An exposed leucine, flanked on its helix by two glutamates and an arginine, marks this binding site on a YCII-related domain-containing protein. The starting design is a helical minibinder of 84 residues. Nothing here is measured: all structures and binding effects are computed predictions.

Target sequence: MKEQYLLIARDGKDAGAEERRLNVRPRHLDKIRELKRSGEFLFGGAILDESGIMRGSMILYEVSDRARLDEILKDEPYISGGVWKDIEIVPFRLAKTDF

Starting binder sequence: GKEYTFTKEEVDNLGRAAAEDEDNLHQVAHILLKKAEKYKFSEEGKKQLIDLSEKAIELLKGYTGKISKKLKKKLKALVKELKK

The two are predicted to dock like this:
């Protein structure tokens, strides 16, 4: 049985936050591609401010259980690299509209 | 007080990021505009800022969205001011 988790993360508000995301993003995207291949990344993207600048992330994971998500997050470059400073994770169910 | 000069690492990272995709390019342009407003630059720092801004302007020509057009206009004004 697979479980879905929605992650909403916000970057730091310090002066270096914007550059830090730029520097780490290649490693983050490599990880996302890996998770897409394993079927554990469903959707995601950057959360933008009013000026269109990346300030956070949203990711919908589909995993075997929460413990698997915790393993993924231990290996998440935006966490280890200090890009995400505020992280919320909630159980989720993607709505199905073609009954 | 002190004058700003980019480190080699900063220049390399900004240049690489600008070339990767439009979202990175927007972020690079924004960073350059913020630094231009915040700091006084050394002569080397000014040359670095001009070079990075001109590269970003050229890359922004490849995009037609409102954010890209606005950032390109702002960077062009910045470069013009710096060259005076």
């Amino acid at each position: 049985m697979k479980e879905q988790y929605l992650l909403i993360a916000r970057d730091g508000k310090d002066a270096g936050a914007e550059e830090r995301r730029l520097n780490v993003r290649p490693r983050h995207l490599d990880k996302i591609r890996e998770l897409k291949r394993s079927g554990e990344f469903l959707f995601g993207g950057a959360i933008l401010d009013e000026s269109g600048i990346m300030r956070g992330s949203m990711i919908l994971y589909e995993v075997s259980d929460r413990a698997r998500l915790d393993e993924i997050l231990k290996d998440e470059p935006y966490i280890s690299g200090g890009v995400w400073k505020d992280i919320e994770i909630v159980p989720f169910r993607l709505a199905k509209t073609d009954f | 007080g002190k004058e700003y000069t980019f480190t080699k690492e900063e220049v390399d990272n900004l240049g690489r990021a600008a070339a990767e995709d439009e979202d990175n390019l927007h972020q690079v342009a924004h960073i350059l505009l913020k630094k231009a407003e915040k700091y006084k630059f050394s002569e080397e720092g000014k040359k670095q800022l001009i070079d990075l801004s001109e590269k970003a302007i050229e890359l922004l020509k490849g995009y037609t969205g409102k954010i890209s057009k606005k950032l390109k206009k702002k960077l062009k004004a910045l470069v013009k001011e710096l060259k005076k």

Each round mutates the working design, meaning the best binder so far. Residues belong to the binder unless marked as the target's.

## Round 1

Glu10 sits near the like-charged target Glu19, and Ile67 rests against target Ser51. How would binding shift if the binder took on E10Q and I67N?

Result: It would probably strengthen, and both mutations are kept. Gln10 hydrogen-bonds to target Glu19, and Asn67 to the backbone of target Ser51, although Gln27 loses a backbone bond. Less repulsion and better polar pairing may both contribute.

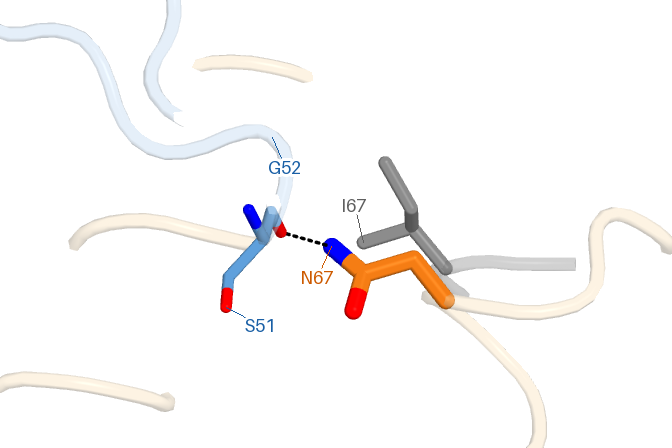
I67N beside target Ser51 and Gly52, with the old side chain gray, the new one orange and target residues blue. Dashes in these pictures mark polar contacts in a single prediction; the description keeps to bonds found in a majority of the models.

## Round 2

Leu14 grazes target Glu19 and Leu22, and Ala17 meets that leucine. Gln27 lies against target Glu18, Leu22 and Met54, hydrogen-bonding to the glutamate and the methionine's backbone. Is binding lost with L14M, A17I and Q27G?

Result: Yes, predicted binding declines sharply, and the working design stands. Ile17 adds contact with target Asn23, but Met14 finds no steady partner and Gly27 keeps only faint contacts. Removing the well-connected glutamine side chain is the likeliest cost.

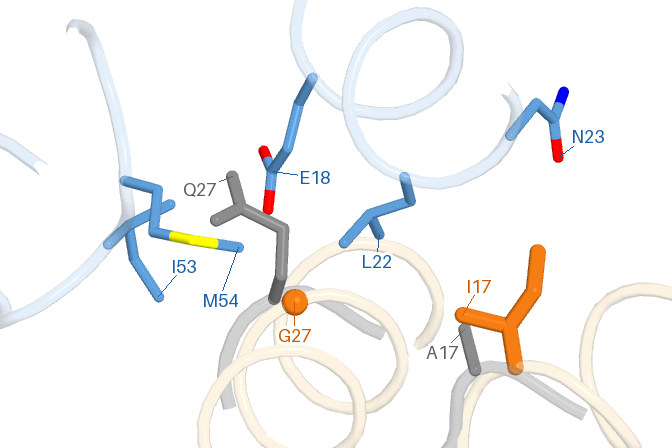
Q27G and A17I with target Glu18, Leu22, Asn23, Ile53 and Met54.

## Round 3

His30 hydrogen-bonds to target Glu18 and leans on target Ile53, while Lys34 only skims that glutamate in this model. If the budget covers only variants that improve binding, does H30E with K34R qualify?

Result: It doesn't; predicted binding drops steeply. The variant cannot be placed reliably on the target, so its contacts are unknown. Repulsion between Glu30 and target Glu18 is a plausible cause.

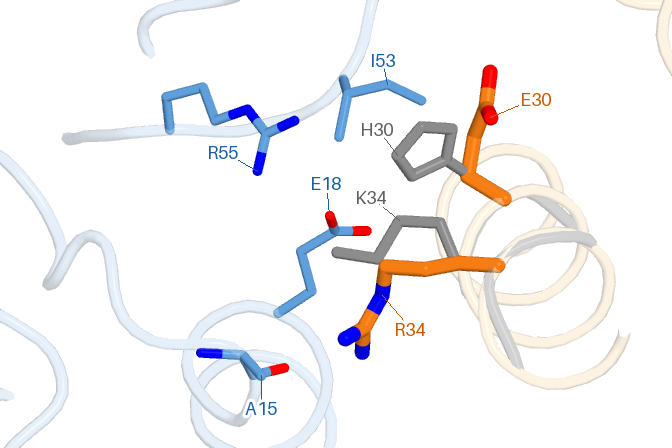
H30E and K34R laid onto the earlier design's pose, near target Ala15, Glu18, Ile53 and Arg55.

## Round 4

Glu20 brushes target Pro26, and Gln27 links target Glu18 and Met54 through hydrogen bonds. How would binding respond to E20L and Q27E?

Result: It would likely weaken greatly, so neither is kept. Leu20 makes only glancing contacts. Glu27 still bonds to the backbone of target Met54 but loses target Glu18, probably because an amide that donates hydrogen bonds has become an acid facing another acid.

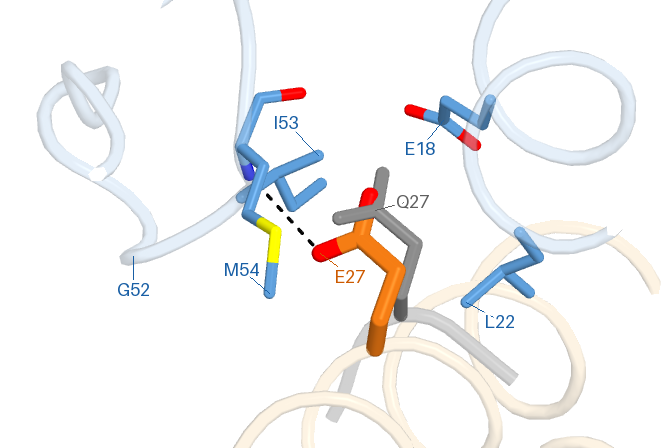
Q27E among target Glu18, Leu22, Ile53 and Met54.

## Round 5

Leu14 hardly reaches target Glu19 and Leu22, and His26 grazes target Ile53. Is binding lost with L14Y and H26M?

Result: No, a large gain is predicted, and both join the working design. Tyr14 lies against target Glu19 and Leu22 and hydrogen-bonds to the glutamate, while Met26 settles on target Ile53. Elsewhere, Asp23 gains a salt bridge to target Arg25, Val28 meets target Leu22, and Gln27 regains the backbone of target Glu18. The pair seems to tighten the fit across the site.

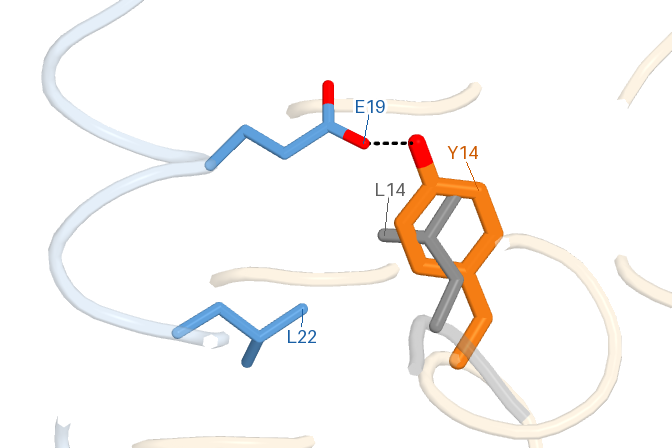
L14Y next to target Glu19 and Leu22.

## Round 6

Gln10 hydrogen-bonds to target Glu19, Ile31 covers target Glu18 and Glu19, and Asn67 now bonds to the backbone of target Glu50. With funds only for improvements, does the combination Q10L, I31A and N67R qualify?

Result: It doesn't; computed binding falls a long way. Arg67 keeps the backbone bond, but Leu10 and Ala31 scarcely reach target Glu19, and Tyr14 and Ala17 slip off target Leu22. Shrinking Ile31 may remove support for the target helix.

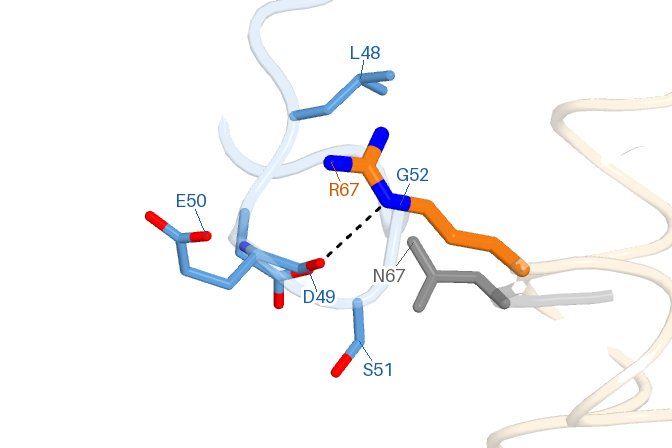
N67R along the target stretch from Leu48 to Gly52.

## Round 7

Asp21, in a loop, forms a salt bridge with target Arg25, and Ile31 contacts target Glu18 and Glu19. How would binding shift with D21N and I31V?

Result: It would likely become much weaker, and the working design stays. Neither Asn21 nor Asp23 forms a salt bridge with target Arg25, and Val31 reaches only target Glu18. The lost charge, the shorter side chain or both could be responsible.

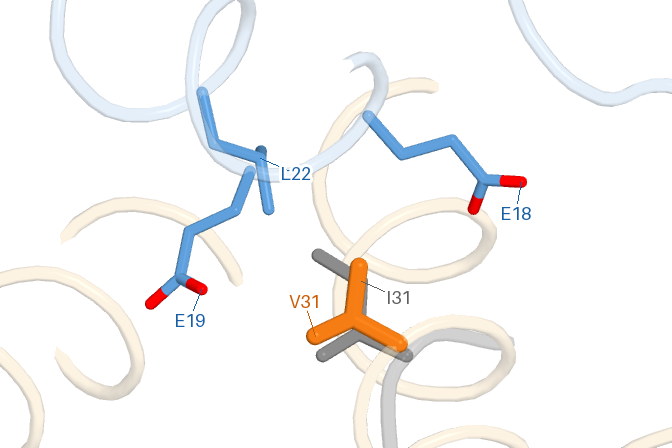
I31V facing target Glu18, Glu19 and Leu22.

## Round 8

Tyr14 engages target Glu19 and Leu22, while Asp21 pairs with target Arg25. Is binding lost with Y14N and D21Y?

Result: Yes, modelled binding declines heavily, and both are dropped. Asn14 makes only faint contact, Tyr21 trades the salt bridge for target Leu29, and Gln27 loses part of its hold. As in round 7, removing the charge at position 21 is a suspect, though it is not isolated.

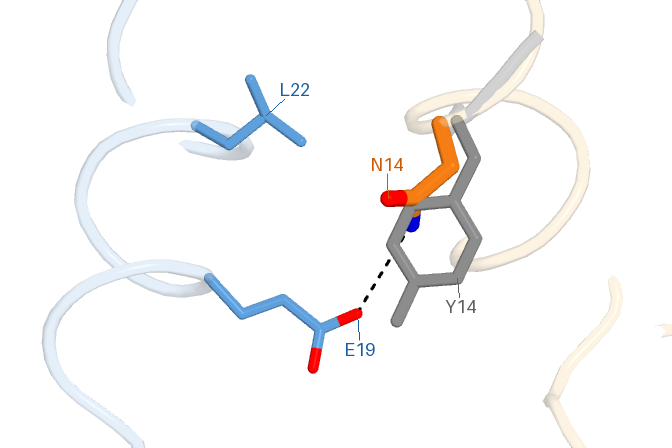
Y14N beside target Glu19 and Leu22.

## Round 9

Asn13 brushes target Asn23, Met26 rests on target Ile53, and Lys34 forms a salt bridge with target Glu18. If only gains are worth paying for, does the set N13L, M26K and K34E qualify?

Result: It doesn't; predicted binding is about flat. Leu13 gains contact with target Leu22 and Asn23, Lys26 makes little contact, and Glu34 sits near the like-charged target Glu18. The new packing may offset the losses, or these positions may matter little.

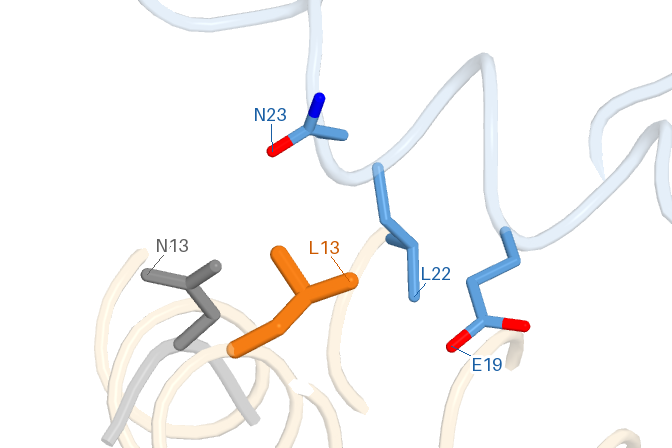
N13L near target Glu19, Leu22 and Asn23.

## Round 10

Gln27 bonds to the backbone of target Glu18 and Met54, Val28 touches target Leu22, and Asn67 holds target Glu50 and Ser51. What would Q27N, V28M and N67L do to binding?

Result: They would likely weaken it severely, so none is kept. Asn27 retains only packing with target Met54, Met28 largely leaves target Leu22, and Leu67 meets target Gly52 without a hydrogen bond. Asparagine, one carbon shorter than glutamine, probably cannot span the gap at position 27.

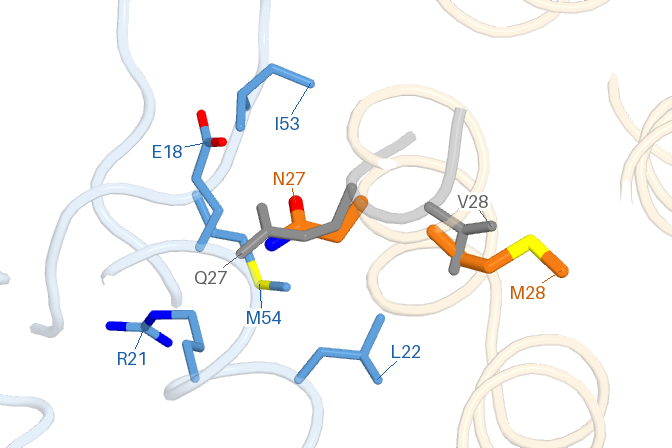
Q27N and V28M with target Glu18, Arg21, Leu22, Ile53 and Met54.

## Round 11

Glu22 in helix 2, Tyr39 in a loop and Lys70 in helix 4 have no lasting target contact. Is binding lost with E22K, Y39K and K70A?

Result: No, it is predicted to improve, and all three enter the working design. None of the new residues holds the target either, and Met26 shifts from target Ile53 to target Gly52. The contacts do not explain this gain.

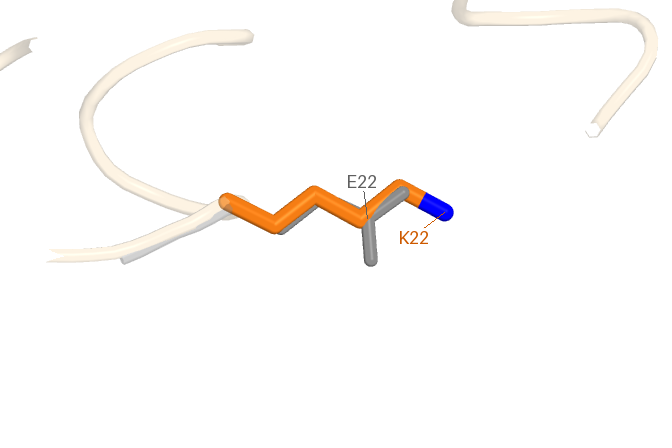
E22K, with no target residue close enough to draw.

## Round 12

Met26 lies on target Gly52, and Asn67 bonds to the backbone of target Glu50 and Ser51. On a budget reserved for stronger binders, does M26L with N67F qualify?

Result: It doesn't; expected binding goes down. Leu26 only skims the target loop, and Phe67 lies along it without hydrogen bonds. This exposed backbone may suit an amide better than a nonpolar ring.

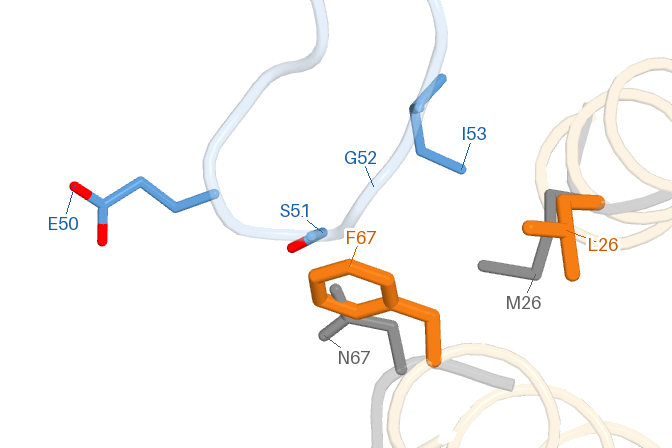
N67F and M26L against target Glu50, Ser51, Gly52 and Ile53.

## Round 13

Tyr14 hydrogen-bonds to target Glu19 and covers target Leu22, while Lys34 pairs with target Glu18. How would binding shift with Y14K and K34A?

Result: It would probably not shift much, and the working design stands. Lys14 forms a salt bridge with target Glu19, Gln10 loses its bond there, and Ala34 has no steady partner. The new charge pair may make up for what is lost.

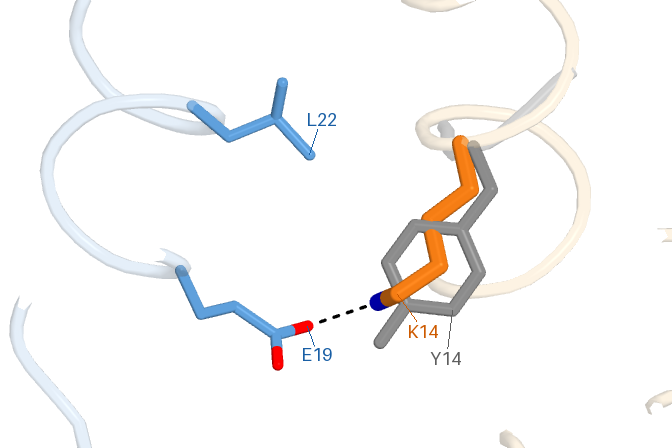
Y14K alongside target Glu19 and Leu22.

## Round 14

Arg16 grazes target Leu22 and Pro26, Met26 touches target Gly52, and Lys34 pairs with target Glu18. Is binding lost with R16V, M26I and K34R?

Result: Yes, predicted binding declines greatly, and the set is discarded. Arg34 keeps the salt bridge and adds a backbone bond to target Ala15. Val16 loses contact, Ile26 keeps little, and Asn67 lets go of the target Glu50 backbone. These changes hardly explain so large a drop, but beta-branched valine and isoleucine may unsettle their helices.

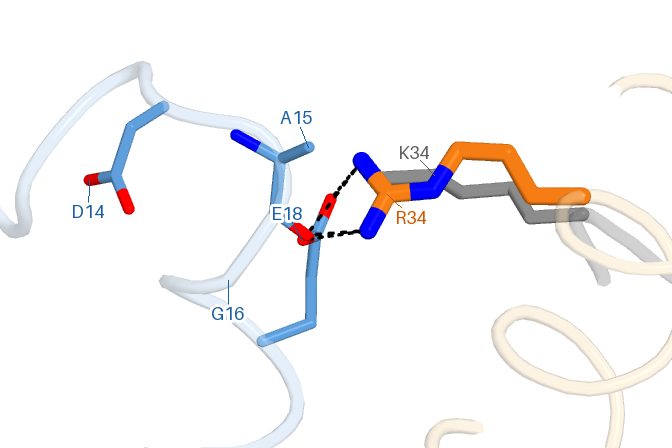
K34R near target Asp14, Ala15, Gly16 and Glu18.

## Round 15

Gln10 hydrogen-bonds to target Glu19, and His30 bonds to target Glu18 while touching target Ile53. If only improvements make the cut, does Q10M with H30F qualify?

Result: It doesn't; computed binding is roughly level. Both hydrogen bonds vanish, but Phe30 still fits against target Glu18 and Ile53. The ring's packing may matter more here than its hydrogen bond.

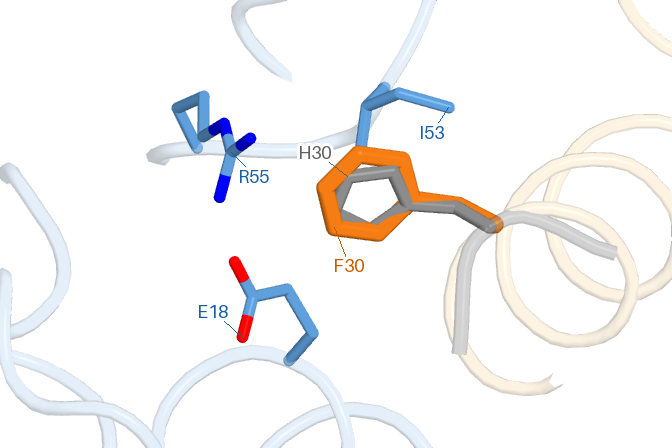
H30F with target Glu18, Ile53 and Arg55.

## Round 16

Tyr14 contacts target Glu19 and Leu22, and Gln27 bridges the backbones of target Glu18 and Met54. How would binding change with Y14I and Q27Y?

Result: It would likely weaken, so neither is kept. Ile14 loses target Glu19. Tyr27 makes broad contact and keeps the bond to target Glu18 but not to target Met54, while Asn24 and Val28 lift off target Leu22. The bulky ring may displace its neighbours.

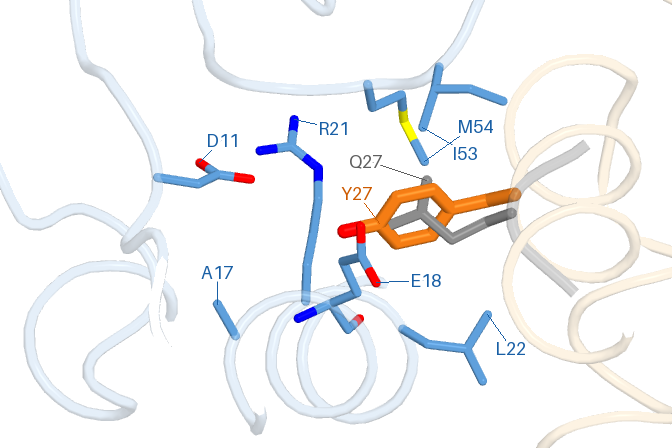
Q27Y among target Glu18, Arg21, Leu22, Ile53 and Met54.

## What this target wants

The best design overall comes from round 11 and carries E10Q, L14Y, E22K, H26M, Y39K, I67N and K70A. It is predicted to bind far better than the start, with a confidently modelled interface.

Final binder sequence: GKEYTFTKEQVDNYGRAAAEDKDNLMQVAHILLKKAEKKKFSEEGKKQLIDLSEKAIELLKGYTGKNSKALKKKLKALVKELKK

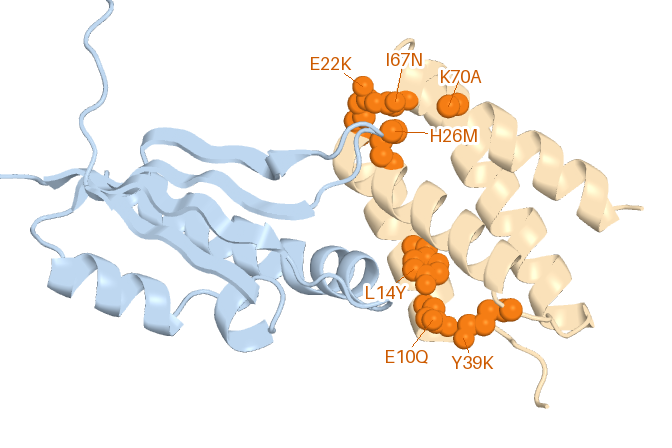
The final complex, with the target pale blue, the binder pale orange and side chains that differ from the start as orange spheres.

Because mutations come in groups, preferences at single positions are inferred. The predictions favor glutamine at 27, with the length and hydrogen-bonding ability to link the backbones of target Glu18 and Met54. Around it they favor a ring at 30 against target Ile53, isoleucine at 31 across the helical glutamates, and aspartate at 21, joined by Asp23, facing target Arg25. Tyr14, Ala17, Asn24 and Val28 help enclose target Leu22.

Target Glu19 appears best served by a long partner at 14, tyrosine or lysine, and an uncharged residue at 10. Along the target loop, the predictions favor methionine at 26 and asparagine at 67, while the salt bridge at 34 looks dispensable.

They argue against shortening, enlarging or acidifying Gln27, removing the charge at 21, trimming Ile31, placing an acid at 30 or making position 67 nonpolar.